The target was a response regulator transcription factor from Burkholderiaceae.

Target sequence: RWDDRRPLLGCGAVDFLVKPFTDHELIDAVNLALSLDAARRVRNDTHDELRQSFELLTRREREVLAYVVSGALNKQIASHLGLSLITIKQHRAAVMRKMNASSLADLVRKSEAIGVQLAT

Starting nanobody sequence: QVQLVESGGGLVQAGGSLRLSCAASGSILDRDVLGWYRQAPGKQRELVAAIRGDDKIKYADSVKGRFTISRDNAKNTVYLQMNSLKPGDTAVYYCNLTVDGDDDDPYYWGQGTQVTVSS

The predicted pose of the binder on its target:
């Protein structure tokens, strides 16, 4: 059993436990993590909605999303992906619709919330 | 080329139901997405519901609990069951197929079917 010192394993933001623990202490740490996360379930429902929207994007739409949130112009995206400008505009419109984004700024906020990787 | 044929639109009173159908010419692969979009006069086209070939589903918040998307794989057909209709659901409803690949034109749209909900 380990002393409690550090960030804990990956369901929420609970710190890692390093101290020796009885089984009850480990269970209590997990229960505390679940209890803290219960107050976030409304926020987590929104995050789950964003993940569902992201999962609905095609491979090309995900690539376009990454470029758009990185600030690339449509012409630059078309050049990078070897696609026509018209196709990039269609992908961008589809991304905005599927992500339910009202603006580029809204798209950026939603993308950051779910950890979208930026394009280079 | 894929063709999409919508049917099932019409006039209905608030609280009523309609079922839209969209038949696609050709096979739907696991990562392809079939969906229903709608556009009211003066508004932008918005996603209503979508289903991916592997049965992942997304609904717009405004229709959750009232609308159900489903498909018949054997017929390459997607359905939208619309219950508890409200005047705000009045729009032209479009079927869309998005092909998940490297195609230059991966988006296919139907011609649309009018849904009108009277109070």
């Amino acid at each position: 059993r380990w002393d409690d010192r550090r960030p804990l394993l990956g369901c929420g933001a609970v710190d890692f436990l390093v101290k020796p623990f009885t089984d009850h202490e480990l269970i209590d740490a997990v229960n505390l993590a679940l209890s803290l996360d219960a107050a976030r379930r409304v926020r987590n429902d929104t995050h789950d909605e964003l993940r569902q929207s992201f999962e609905l994007l095609t491979r090309r739409e995900r690539e376009v999303l990454a470029y758009v949130v990185s600030g690339a112009l449509n012409k630059q995206i078309a050049s990078h992906l070897g696609l026509s400008l018209i196709t990039i505009k269609q992908h961008r419109a589809a991304v905005m619709r599927k992500m339910n984004a009202s603006s580029l700024a809204d798209l950026v906020r939603k993308s950051e919330a779910i950890g979208v990787q930026l394009a280079t | 080329q894929v063709q999409l044929v919508e049917s099932g639109g019409g006039l209905v009173q608030a609280g009523g139901s309609l079922r839209l159908s969209c038949a696609a010419s050709g096979s739907i692969l696991d990562r392809d997405v079939l969906g229903w979009y709608r556009q009211a006069p003066g508004k932008q086209r918005e996603l209503v519901a979508a289903i991916r070939g592997d049965d992942k589903i997304k609904y717009a918040d405004s229709v959750k609990g009232r609308f159900t998307i489903s498909r018949d794989n054997a017929k390459n057909t997607v359905y939208l069951q619309m219950n508890s209709l409200k005047p705000g659901d009045t729009a032209v409803y479009y079927c869309n197929l998005t092909v998940d690949g490297d195609d230059d034109d991966p988006y296919y749209w139907g011609q649309g079917t009018q849904v009108t909900v009277s109070s």

All structures and binding effects described here were computed, not measured.

## Position 52

The p.Arg52Ile variant showed poorer predicted binding than the starting nanobody, which served as the first template. In CDR2, Arg52 had hydrogen-bonded to the backbone of target Glu55, whereas isoleucine rested against target Leu56. The lost bond probably outweighed any relief from removing a positive charge near target Arg62.

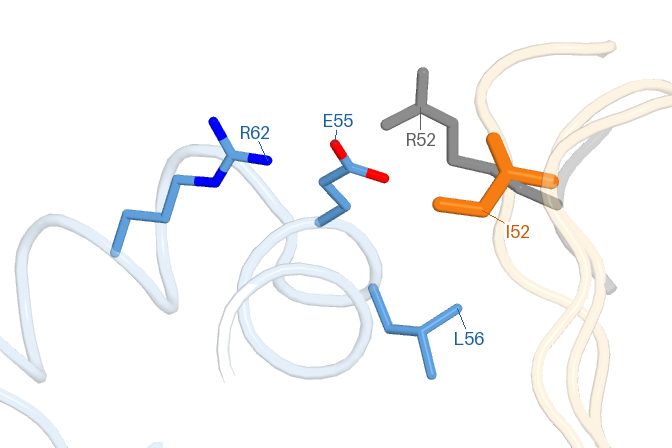
The p.Arg52Ile site, with the old side chain in gray, the new one in orange, and target Glu55, Leu56 and Arg62 in blue. These views use one predicted model apiece and draw its polar contacts as dashes; the text follows the consensus of the predictions, so the two can differ.

## Position 107

For binding to the target, p.Tyr107Leu was predicted to be very harmful. This CDR3 tyrosine had hydrogen-bonded to target Glu61 and His91 and lain against Gln90, His91 and Ala94. Leucine offers neither its hydroxyl nor its flat ring, and the variant could not be placed reliably on the target.

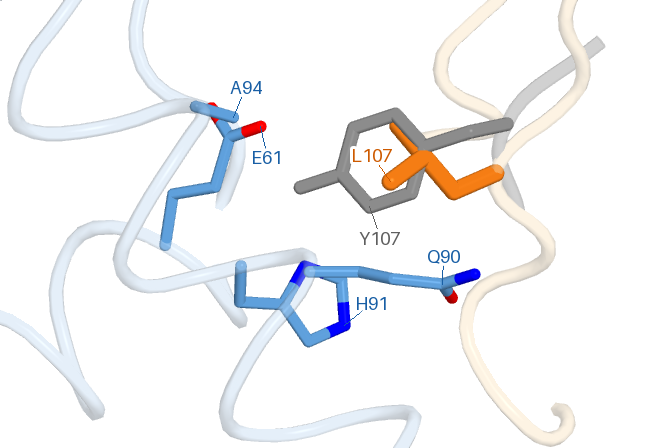
The p.Tyr107Leu site with target Glu61, Gln90, His91 and Ala94.

## Position 101

Relative to the template, p.Gly101Arg did essentially nothing to modelled binding. Like glycine, arginine at this CDR3 position only grazed target Arg59 and Arg60. A backbone hydrogen bond from binder Asp104 to target Thr87 disappeared without evident cost, and the template was kept.

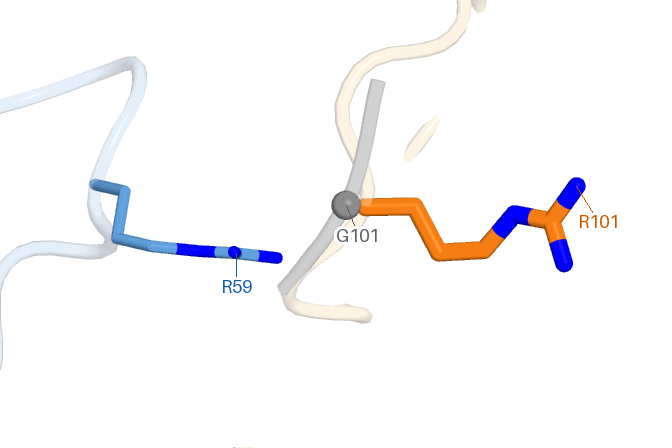
The p.Gly101Arg site with target Arg59.

## Position 100

The model indicated that p.Asp100Glu left the interface intact, and the template was unchanged. Both acidic residues sat against target Thr58 and hydrogen-bonded to the backbone of Arg59, suggesting that this CDR3 site could accommodate an extra methylene.

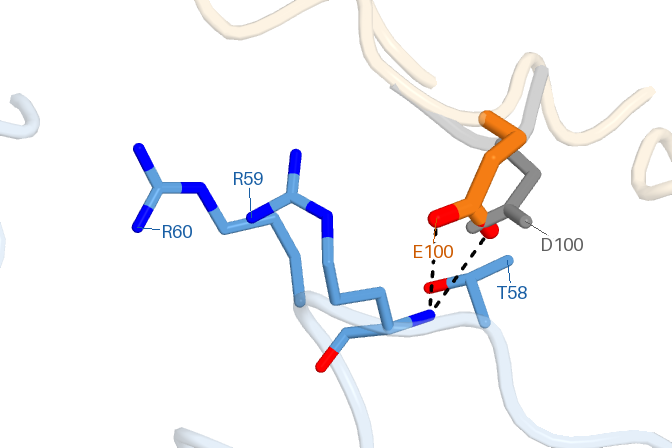
The p.Asp100Glu site with target Thr58, Arg59 and Arg60.

## Position 107 revisited

Taken on its own, p.Tyr107Arg appeared to disfavor predicted binding. Arginine kept a hydrogen bond to target His91 and formed a salt bridge with Glu61, but lost the ring's packing against Gln90, His91 and Ala94. Although contacts also shifted elsewhere, this suggested that polar bonds alone could not replace tyrosine.

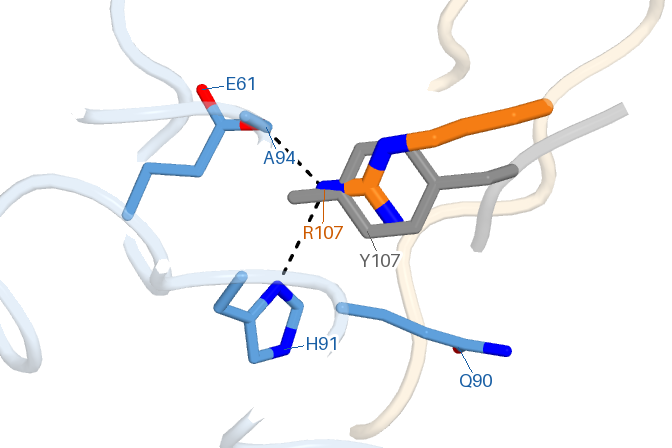
The p.Tyr107Arg site with target Glu61, Gln90, His91 and Ala94.

## Positions 104 and 107

The p.Asp104Leu/p.Tyr107Leu variant showed much poorer computed binding and gave no dependable complex. In the template, the backbone of Asp104 had bonded to target Thr87. Because leucine at 107 had been very damaging alone, the effect of leucine at 104 could not be judged.

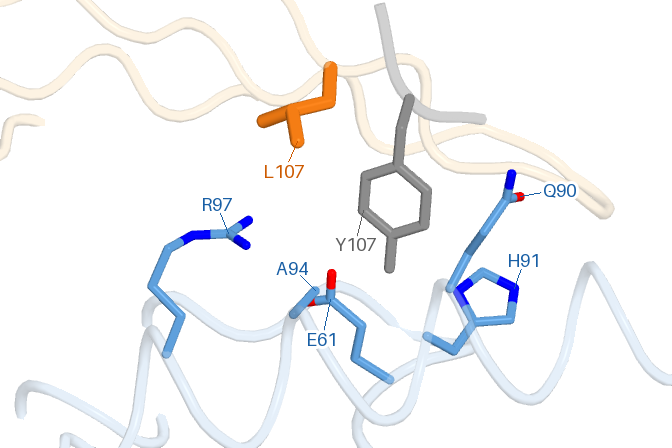
The p.Tyr107Leu site with target Glu61, Gln90, His91, Ala94 and Arg97.

## Position 33

For predicted binding, p.Val33His was severely harmful. Val33, in CDR1, had only brushed target Leu56, yet with histidine the model found no convincing arrangement. A bulkier, polar ring may have been a poor fit beside that leucine.

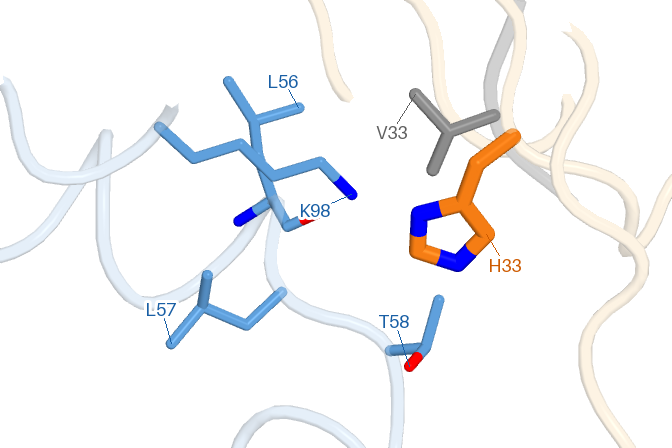
The p.Val33His site with target Leu56, Leu57, Thr58 and Lys98.

## Position 100 revisited

Compared with the template, p.Asp100Leu greatly reduced modelled binding, leaving the nanobody's placement uncertain. Leucine resembles aspartate in shape, but its side chain cannot accept a hydrogen bond. Since glutamate had been tolerated, loss of the bond to the backbone of target Arg59 was a plausible cause.

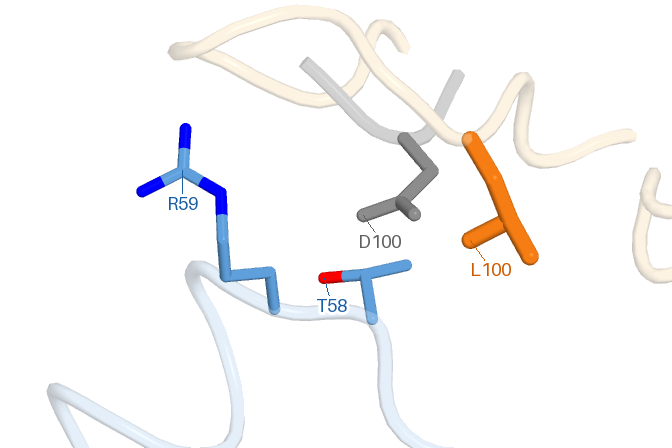
The p.Asp100Leu site with target Thr58 and Arg59.

## Position 33 revisited

According to the model, p.Val33Ile strengthened the interface, and this variant became the template. Isoleucine packed against target Leu56, which valine had scarcely reached, although binder Thr98 eased away from target Thr58. The contrast with histidine suggested that the site suited a modest, nonpolar extension.

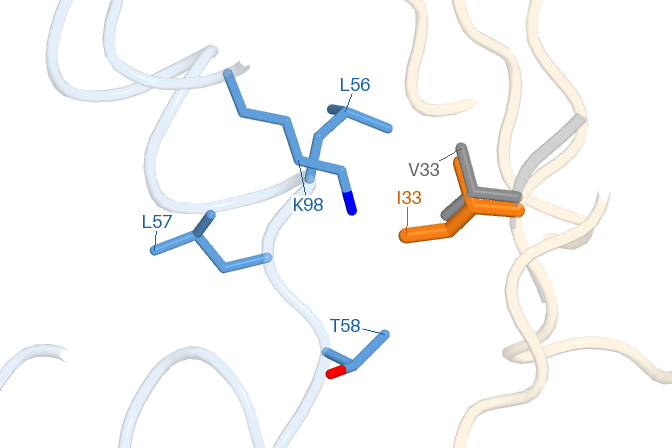
The p.Val33Ile site with target Leu56, Leu57, Thr58 and Lys98.

## Positions 104 and 107 revisited

Taken together, p.Asp104Glu/p.Tyr107Gly appeared to strongly disfavor predicted binding, and no credible complex emerged. In the template, Asp104 had hydrogen-bonded to target Ser84 and Thr87. Glutamate preserves that chemistry, whereas glycine removes the whole tyrosine side chain, making position 107 the likelier cause, though it was not isolated.

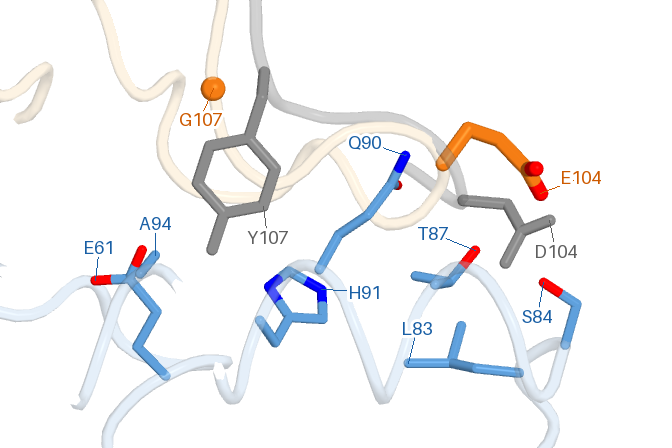
The p.Asp104Glu/p.Tyr107Gly sites with target Glu61, Leu83, Ser84, Thr87, Gln90, His91 and Ala94.

## Positions 50 and 107

The p.Ala50Lys/p.Tyr107Phe variant showed far poorer predicted binding and had no trustworthy orientation. Lysine put a long, charged side chain where CDR2 Ala50 had met target Leu56, while phenylalanine lacked the hydroxyl for bonding to target Glu61 and His91. Either mutation, or both, could have been responsible.

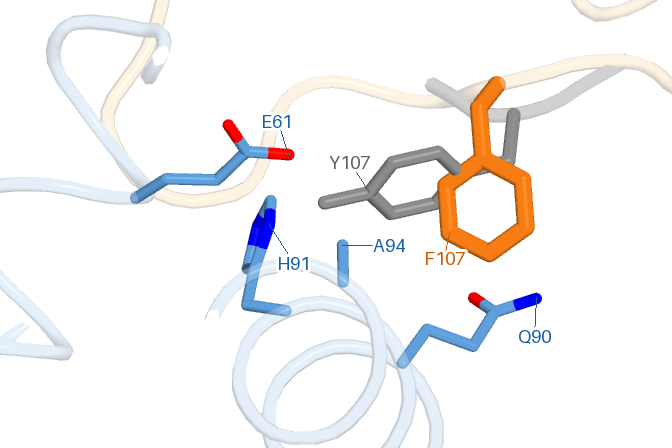
The p.Tyr107Phe site, with the variant laid onto the template's pose, beside target Glu61, Gln90, His91 and Ala94.

## Position 101 revisited

For modelled binding, p.Gly101Ser was harmful. Glycine had lightly touched target Arg59 and Arg60, and serine skimmed only Arg59. Elsewhere, several hydrogen bonds were exchanged and binder Pro106 lost its packing against target His91. The contacts did not clearly explain why serine was costly when arginine had been tolerated.

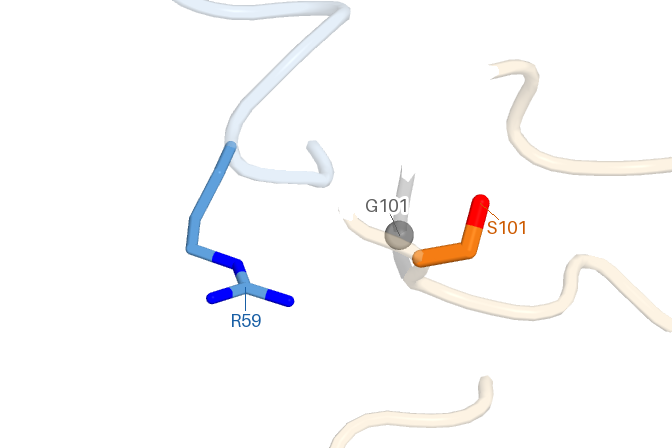
The p.Gly101Ser site with target Arg59.

## Positions 54 and 104

Relative to the template, p.Asp54Thr/p.Asp104Glu improved predicted binding, and both mutations were carried forward. Glu104 retained the hydrogen bonds to target Ser84 and Thr87, added one to the Ser84 backbone and packed against Thr87, perhaps through its longer reach. Neither residue at CDR2 position 54 made lasting contact with the target, but a contribution there could not be excluded.

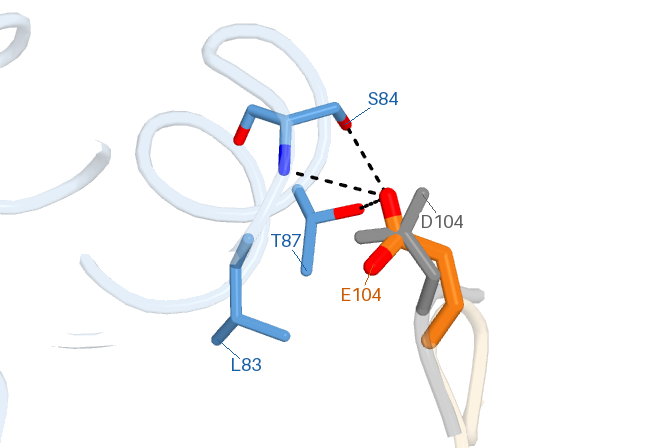
The p.Asp104Glu site with target Leu83, Ser84 and Thr87.

## Position 98

On its own, p.Thr98Asn appeared to favor computed binding, and it joined the template. The CDR3 threonine had made only glancing contact with target Thr58, Glu61 and Lys98, whereas asparagine, whose amide reaches farther, hydrogen-bonded to that lysine. Binder Asp103 also gained contacts with target Arg60, Leu83 and His91, while binder Asp102 lost a salt bridge to target Arg59, so the benefit may partly have reflected a resettled loop.

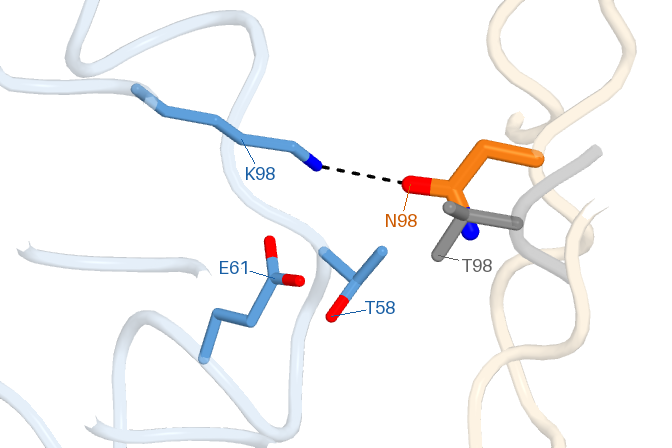
The p.Thr98Asn site with target Thr58, Glu61 and Lys98.

## Positions 58 and 105

The model indicated that p.Lys58Arg/p.Asp105Asn weakened the interface. In CDR2, arginine kept lysine's hydrogen bond to target Ser53 but lay against that serine instead of Gln52 and Leu56. In CDR3, Asp105 had bonded to target Thr58 and packed against Thr58 and His91, whereas asparagine merely brushed Gln90. These losses, which could not be separated, apparently outweighed new contacts such as those of binder Tyr37 with target Arg97.

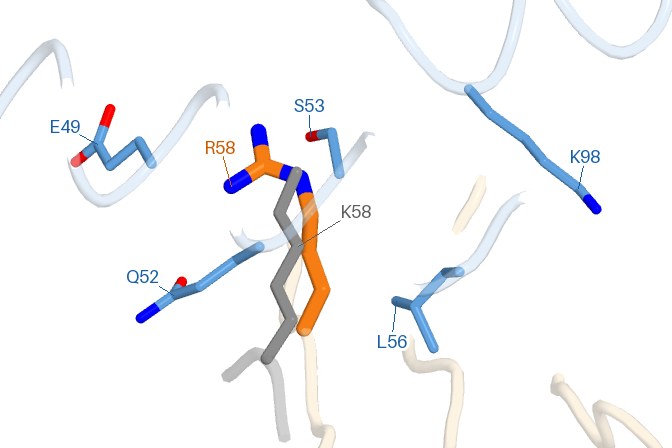
The p.Lys58Arg site with target Glu49, Gln52, Ser53, Leu56 and Lys98.

## A return to position 100

The p.Asp100Phe variant showed much poorer predicted binding, with no well-defined complex. Aspartate had still been engaging target Thr58 and the Arg59 backbone. Phenylalanine, like leucine, lacks a hydrogen-bond acceptor in its side chain, supporting the inference that this site needed one.

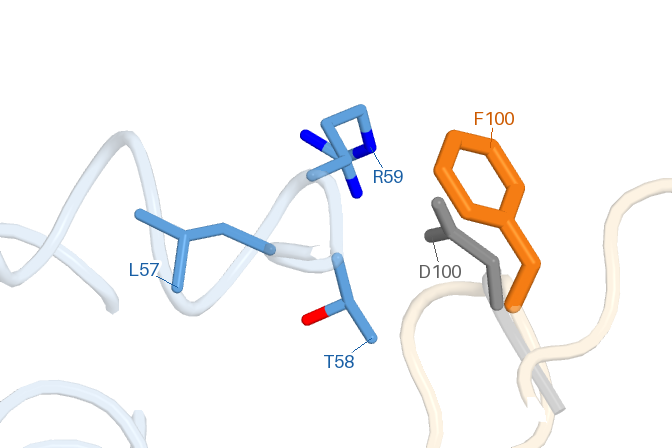
The p.Asp100Phe site with target Leu57, Thr58 and Arg59.

## Positions 52 and 103

For binding to the target, p.Arg52Trp/p.Asp103Lys was predicted to be very harmful. Tryptophan replaced arginine's hydrogen bonds to the backbone of target Glu55 and Leu57 with packing against Glu55 and Leu56. Charge reversal at binder position 103 removed the salt bridge to target Arg60 and left only faint contact with Leu83 and Thr87. The nanobody also shifted on the target, and neither mutation could be blamed alone.

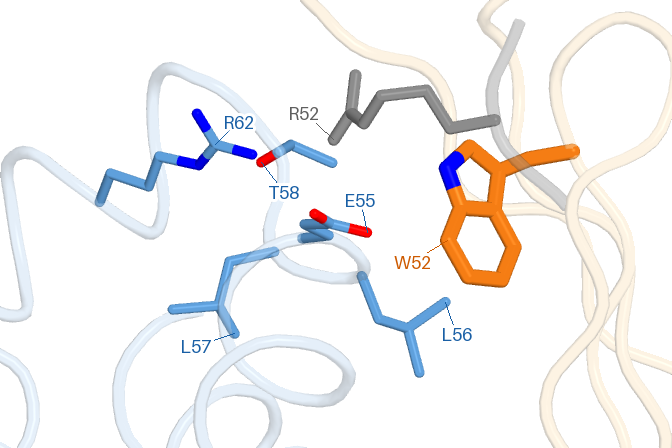
The p.Arg52Trp site with target Glu55, Leu56, Leu57, Thr58 and Arg62.

## The resulting design

The best design carried p.Val33Ile/p.Asp54Thr/p.Thr98Asn/p.Asp104Glu. Its interface was modelled with confidence, and its predicted binding was far better than that of the starting nanobody.

Final sequence: QVQLVESGGGLVQAGGSLRLSCAASGSILDRDILGWYRQAPGKQRELVAAIRGTDKIKYADSVKGRFTISRDNAKNTVYLQMNSLKPGDTAVYYCNLNVDGDDEDPYYWGQGTQVTVSS

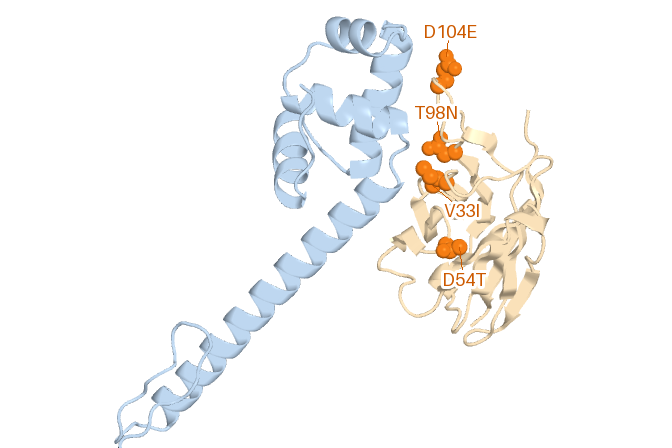
The final complex, with the target in pale blue, the binder in pale orange and the side chains that differ from the start as orange spheres.

The predictions favored a polar, largely acidic CDR3. Binder position 100 suited aspartate or glutamate against target Thr58 and the Arg59 backbone, and position 98 suited an asparagine reaching target Lys98. Binder Asp103, Glu104 and Asp105 engaged target Arg60, Thr87 and Thr58, respectively, although these positions were changed only in double mutants. Tyrosine was preferred at 107, even though its hydrogen-bond partner in the final model had become target Lys98.

Around target Leu56, the predictions favored isoleucine at binder position 33, an arginine at 52 bonding to the target backbone and, less certainly, alanine at 50 and lysine at 58. They argued against histidine at 33, serine at 101, removing the tyrosine at 107, and trading the hydrogen-bonding side chains at 52 or 100 for hydrophobic ones.